# Fitting a minibinder to ribosomal protein L5

A lysine at the end of a β-strand marked this site on the 50S ribosomal protein L5 of Candidatus Liptonbacteria, offering a positive charge, a long aliphatic stem and a backbone open to hydrogen bonding. The starting binder, 79 residues long, laid a short strand beside it and placed helices on the neighbouring surface. All structures were predictions, and every binding outcome was computed from them rather than measured.

Target: MSGYYLNMITKEQKNQIEKVVVNIGTGRMSQAGNFDKQILPELIKELKVITGQAPQVIKSKQAISGFKLKINQIIGLKITLRQKRAVDFLNRLINIVLPRIKDFRGLKPSVIDKNGILNIGIKDKVIFPEIAPEDSKVSFGLEVSVIPKFRNKEKAVALFKEMKVPVKHG

Starting binder: QKTLEELRKEALEKLLQGLSPDERRFFYDFFGPPPGVPEPPDDDDDDEVYSVPRDFFERLLKELMKAEKKVIKEYKKNQ

Predicted structure:
């Protein structure tokens, strides 16, 4: 356990987290003709570095020809982190990634929904310290959902505040 | 008498107008710019991090499928 980061998440806090889900839509990237052969492998490689886990590839079950979506087209990537991997990702997100954002003034209160789930979109993965922007061959955003074992907004606000998630006060 | 392509563009514009600004940003970042549909100007003061509803990606796929189905039905009705 010679990790680069001090774990600021207690056992009690860990026990209240069911999972962390990371979603990546591939809409912009899939418009390139070399997506399957060149872009997707690099995307998967970078996601493994960021999350510590290989993503599940999500494919379309139906064609939507008017919006240029073909059957079996790769439409997104999904990573579900549990237990230690969820805690490790959260610790990096809260204590390293979010503080690196230029002029960061906190997350909007709306990131915690009525069911107590924290939902944030990250425009560009470059804020993750594992990514060297000059070496990265792809650009993508991430949706991160932090799902507690309970569905209560007030309890979630207290939990995420205790974990030092930087939510704006208003 | 509208073409199928015109009906698709109208349906997609209507879907996008029904989204919040953060939801539209998510749509453009994850689904790409729709062909022939103008993008609103980027309102960027927020950032690298924004708010989206849970499972918004899957929900938008369902809405896109619904929109395509309605467009084809309307097009055939007007032939």
């Amino acid at each position: 356990m010679s990790g680069y980061y001090l774990n600021m998440i207690t056992k009690e806090q860990k026990n209240q987290i069911e999972k962390v889900v990371v979603n990546i839509g591939t809409g912009r990237m899939s418009q390139a003709g070399n997506f399957d052969k060149q872009i997707l492998p690099e995307l998967i490689k970078e996601l493994k570095v960021i999350t510590g886990q290989a993503p599940q590839v999500i494919k379309s079950k139906q064609a939507i020809s008017g919006f240029k979506l073909k059957i079996n087209q790769i439409i997104g990537l999904k990573i579900t982190l549990r237990q230690k991997r969820a805690v490790d990702f959260l610790n990096r997100l809260i204590n390293i990634v979010l503080p690196r954002i230029k002029d960061f003034r906190g997350l909007k209160p709306s990131v915690i929904d009525k069911n107590g789930i924290l939902n944030i979109g990250i425009k560009d993965k470059v804020i993750f310290p594992e990514i060297a922007p000059e070496d990265s061959k792809v650009s993508f955003g991430l949706e991160v959902s932090v799902i507690p074992k309970f569905r209560n907004k007030e309890k979630a606000v207290a939990l995420f505040k205790e974990m030092k998630v930087p939510v704006k006060h208003g | 008498q509208k073409t199928l392509e015109e009906l698709r563009k109208e349906a997609l514009e209507k879907l996008l107008q029904g989204l919040s600004p953060d939801e539209r940003r998510f749509f453009y970042d994850f689904f790409g710019p729709p062909p022939g549909v103008p993008e609103p100007p980027d309102d960027d003061d927020d950032d690298e991090v924004y708010s989206v509803p849970r499972d918004f990606f899957e929900r938008l796929l369902k809405e896109l499928m619904k929109a395509e189905k309605k467009v084809i039905k309307e097009y055939k009705k007007n032939q």

The lysine was target K123. Each round mutated the running best, initially the starting binder, and was compared with it.

## The paired strands and their flanking loops

Round 1 combined R8S, V49L, Y50D and S51F. Binder R8 had rested on target G66, and V49 on target I101, L107 and I120. Binder Y50 had paired its backbone with target G121, while S51 hydrogen-bonded to target S110. The predicted hold on the target loosened. No reliable pose emerged; changing three consecutive strand residues may have disturbed the pairing.

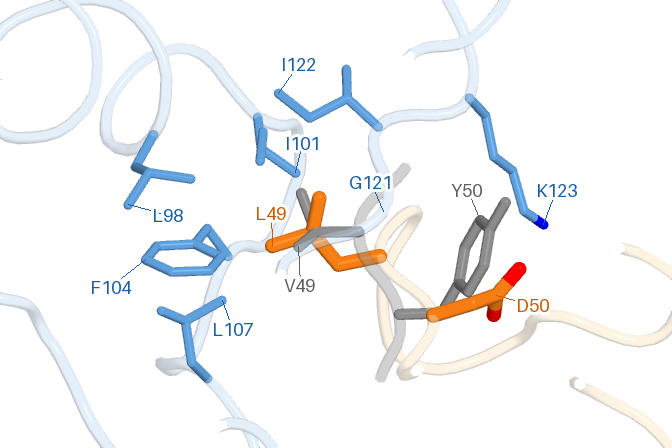
V49L and Y50D near target I101, L107, G121 and K123, with old side chains gray, new ones orange and target residues blue. The close-ups each come from a single predicted structure, whose polar contacts are dashed; a bond that most other predictions lack is treated as absent in the text.

Round 2 made D46E, at a binder loop position without a steady contact. Predicted affinity stayed about level, and the mutation was not kept. E46 formed a salt bridge with target K123, but binder R25 and D47 lost contacts with that lysine, perhaps cancelling the gain.

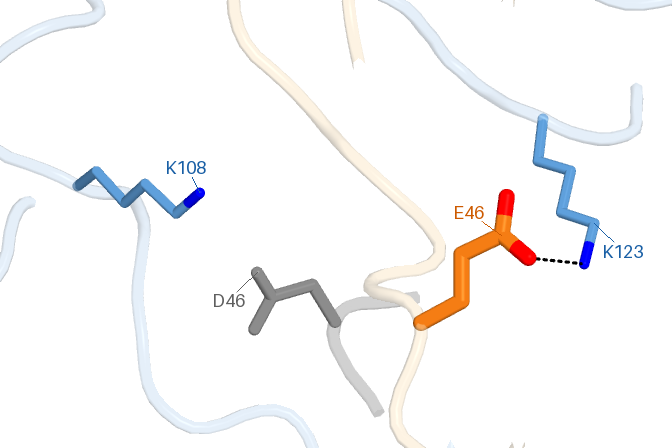
D46E with target K108 and K123.

## The second helix and its surroundings

Round 3 tested D29N, where the binder's aspartate had grazed target R28. For this variant, computed affinity held steady, and it was set aside. N29 had no lasting partner, and contacts elsewhere were both gained and lost. The negative charge seemed dispensable.

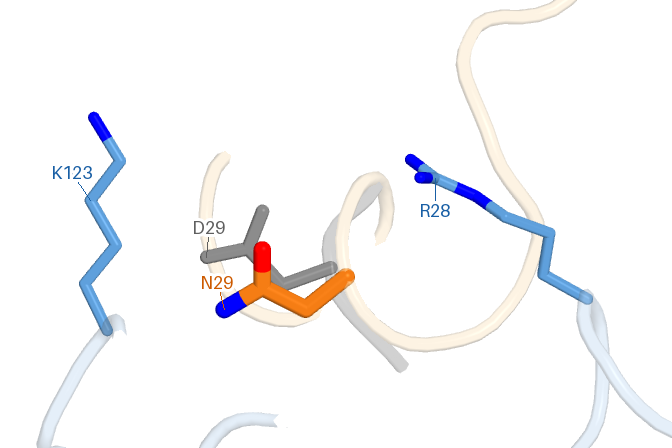
D29N with target R28 and K123.

Round 4 paired F31H with D46E. Binder F31 had lightly touched target G27 and Q31, while D46 had no regular partner. The pair pushed predicted binding downward, and the pose became uncertain. Since D46E alone had been neutral, the more polar ring at position 31 was the likelier cause.

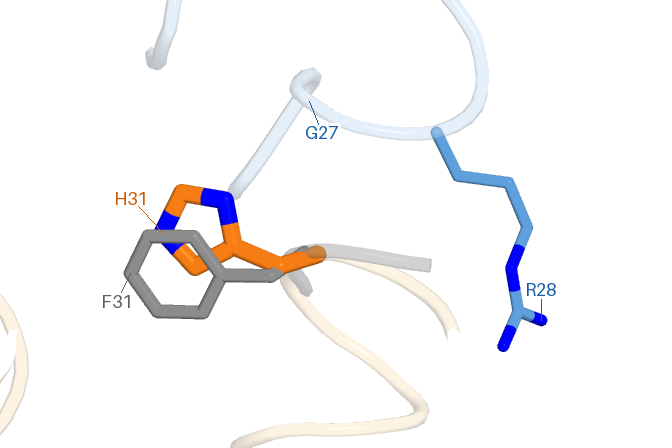
F31H with target G27 and R28.

Round 5 introduced R8M, R25K and Y28H. Binder R8 had lain against target G66, R25 against the like-charged target K123, and Y28 at the fringe of target R28. Predicted affinity declined from the running best. Without a dependable pose, the loss could not be traced to any one mutation.

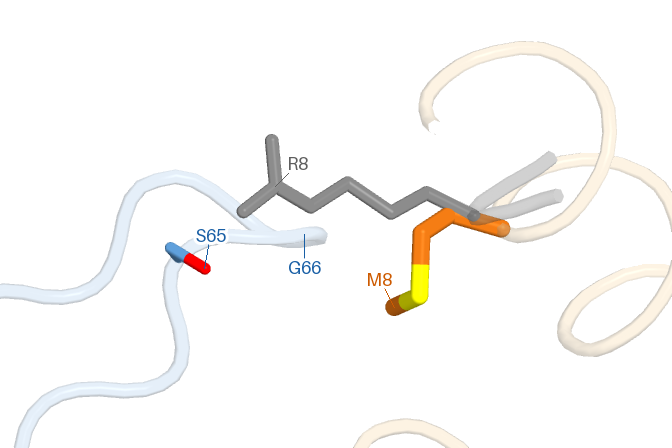
R8M with target S65 and G66.

Round 6 tried D29E, lengthening the binder side chain that had brushed target R28. Predicted binding afterward was about the same, and the mutation was not retained. The pose was unreliable, so this only weakly suggested that a longer acid offered nothing.

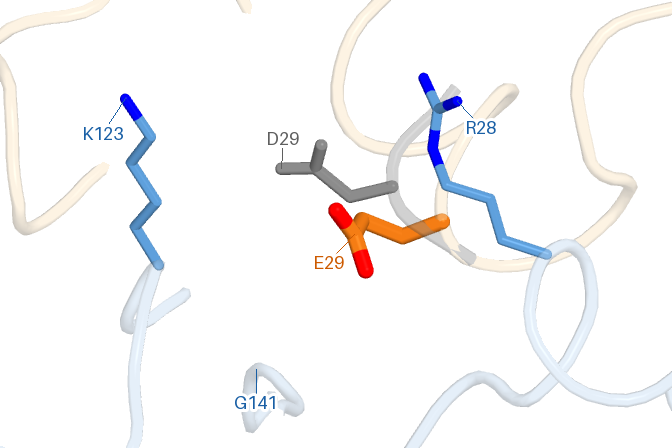
D29E with target R28, K123 and G141.

## The strand and its hydrophobic pocket

Round 7 brought together L12M, Y50V and E68V. Binder L12 had touched target F67, and Y50 had covered target G121 and K123. Binder E68 had leaned on target I64 and hydrogen-bonded to target S65 and G66. The modelled grip weakened, leaving no trustworthy pose. Valine could supply neither tyrosine's broad surface nor glutamate's side-chain hydrogen bonds, and either loss might have mattered.

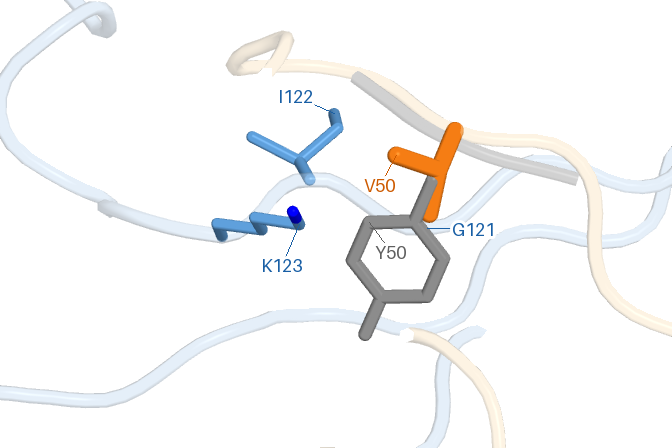
Y50V with target G121, I122 and K123.

Round 8 made E48D, V49I and V52L. Binder E48 had rested on target I101 and paired its backbone with target K123. Binder V49 had occupied the pocket beside target L107, and V52 had skimmed target N119 and E143. Predicted affinity went down. No convincing pose showed which of these chemically conservative mutations was responsible.

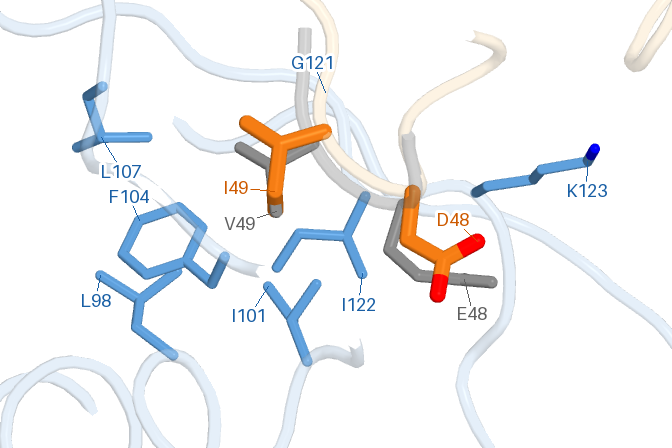
V49I and E48D with target L98, I101, L107 and K123.

Round 9 combined P33L, E48L, V49H and L64F. Binder P33 had met target R28, E48 and V49 had shared target I101, and L64 had met target F67. For this variant, computed affinity declined, with no settled pose. Polar histidine probably suited the hydrophobic pocket poorly, although the other mutations clouded that inference.

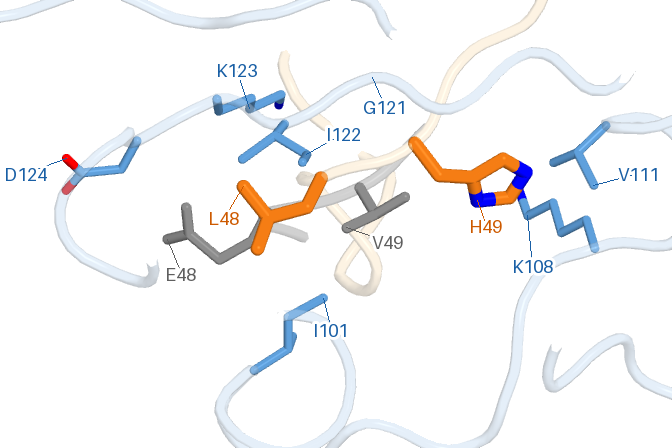
V49H and E48L with target I101, V111, I122 and K123.

Round 10 introduced F26M, V49I, V52L and R54H. Binder F26 had lain on target E143, V49 had sat in the pocket, and V52 had made only glancing contacts. Binder R54 had touched target I117, near the positive target K19. The set pushed predicted binding upward and became the running best.

Binder I49 reached target L98 and I122 as well as the old pocket partners, and L52 settled on target I120, G121 and E143. Binder H54 hydrogen-bonded to target N119 and touched target I117 and I147, while M26 made only light contacts. Fuller hydrophobic packing and less charge repulsion plausibly helped, though no mutation was isolated. The presence of V49I and V52L here cast suspicion on E48D in round 8.

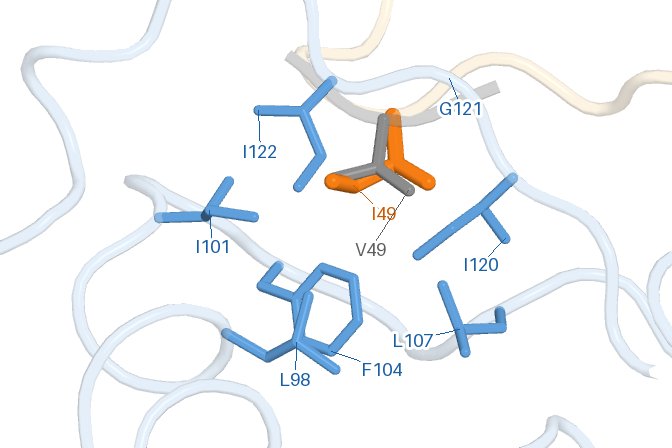
V49I with target L98, I101, L107, I120 and I122.

## The long loop and the outer helices

Round 11 made D42W, replacing a binder loop aspartate that had formed a salt bridge with target K123. Predicted affinity improved over the running best, and the mutation was carried forward. W42 had no steady target contact, although binder P34 now touched target F67. The contacts did not readily explain the gain; the loop may have shifted.

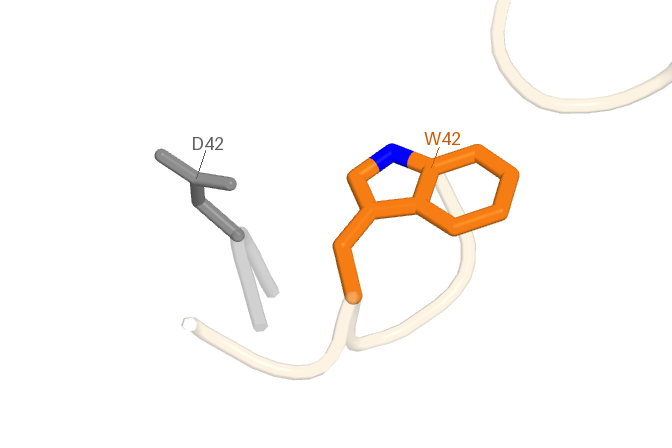
D42W, with the old binder laid onto the new pose and no target residue close enough to be drawn.

Round 12 paired R8F with D55G. By then binder R8 only brushed target S65 and G66, and D55 brushed target E143. Predicted binding was stronger, and both mutations were kept. F8 lay against target I64, G66 and F67, and binder E68 gained hydrogen bonds to target S65, while G55 remained peripheral. An aromatic ring probably suited this largely nonpolar loop, but removing an acid near target E143 could also have helped.

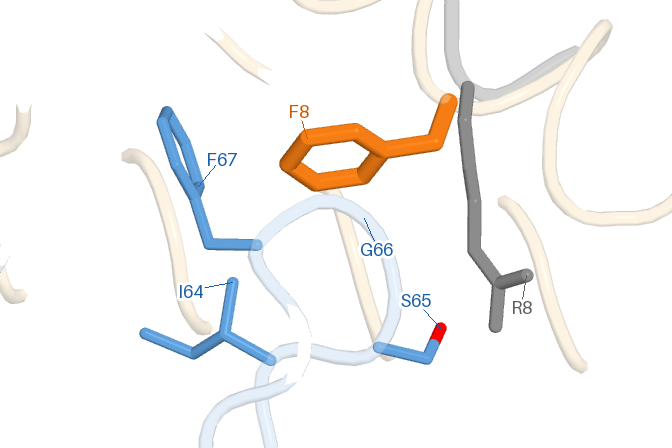
R8F with target I64, S65, G66 and F67.

Round 13 tested E68S. The binder's glutamate had lain along target I64 and S65, hydrogen-bonding to the serine's backbone and side chain. The predicted hold loosened sharply. S68 only grazed target A63 and I64, apparently too short to reach the hydrogen-bond partners. Together with the valine of round 7, this suggested a need for both length and a polar tip.

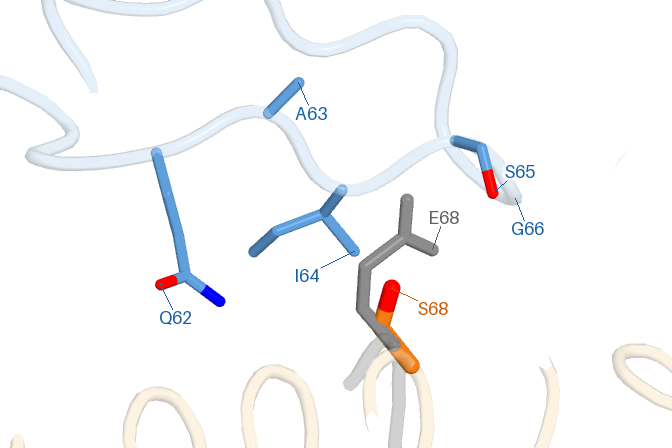
E68S with target A63, I64 and S65.

Round 14 combined M26D, E39I, L61M and M65A. Binder M26 had skirted target G121 and E143, and E39 had formed a salt bridge with target R28. Binder L61 had touched target I75, and M65 had spanned target S60, K61 and Q62. Predicted affinity fell steeply, and no credible pose remained. An acid near target E143, a lost salt bridge and reduced packing were all possible causes.

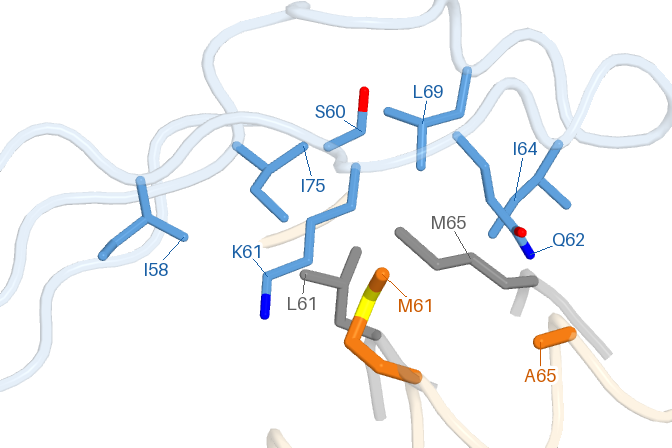
M65A and L61M with target S60, K61, Q62 and I75.

## The strand's ends and the helix faces

Round 15 made E48D alone. Binder E48 had still rested on target I101, with its backbone paired to target K123. For this variant, computed affinity dropped greatly, with no dependable pose. The charge was unchanged, so the shorter side chain probably lost packing or crowded its carboxylate toward the strand pairing. This supported the suspicion about round 8.

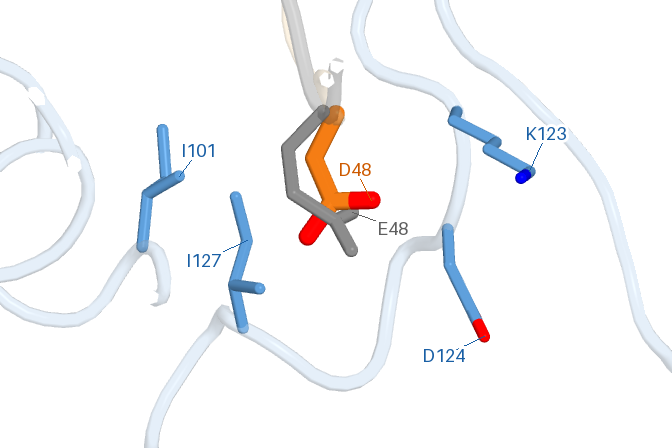
E48D with target I101, K123, D124 and I127.

Round 16 introduced D29I, S51V and M65E. Binder D29 had hydrogen-bonded to the backbone of target G141, and S51 to target S110, while M65 had lain across target S60 to Q62. The mutations pushed predicted binding upward and were retained.

Binder I29 rested on target K123, and V51 on target K108, S110 and V111. Binder E65 hydrogen-bonded to the backbone of target K61 and stayed against target Q62. The added nonpolar contact may have outweighed the lost salt bridge between binder D22 and target K108, but individual contributions were unresolved.

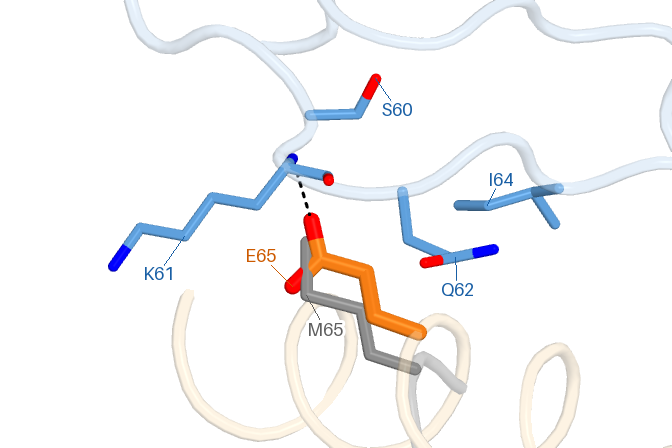
M65E with target S60, K61, Q62 and I64.

## The whole interface

The round 16 design was the best overall, with a confidently modelled interface and predicted binding far above the start. It carried R8F, F26M, D29I, D42W, V49I, S51V, V52L, R54H, D55G and M65E.

Final binder: QKTLEELFKEALEKLLQGLSPDERRMFYIFFGPPPGVPEPPWDDDDDEIYVLPHGFFERLLKELEKAEKKVIKEYKKNQ

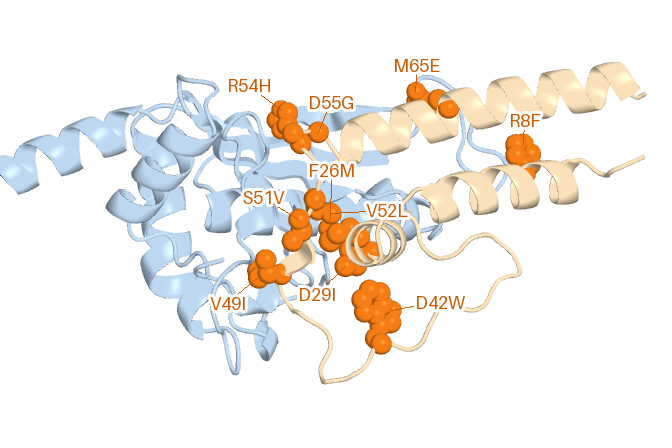
The final complex, with the target pale blue, the binder pale orange and side chains that differ from the start as orange spheres.

The predictions favored a binder strand paired with target G121 and K123, carrying Y50 and flanked by nonpolar side chains: I49 in the pocket of target L98, I101, L107 and I120, V51 beside target V111, and L52 over target I120. They also favored binder H54 near target N119, an aromatic residue at position 8 beside target G66, and a long polar residue at 65. These preferences all came from grouped mutations.

The clearest evidence favored glutamate at binder position 48, against target I101, and at 68, reaching target S65. Around target K123, the predictions leaned toward nonpolar cover, with binder I29 and W42 both touching it in the final model, while an added salt bridge brought no gain. They argued against shortening either glutamate and, less firmly, against polar replacements at binder positions 31 and 49.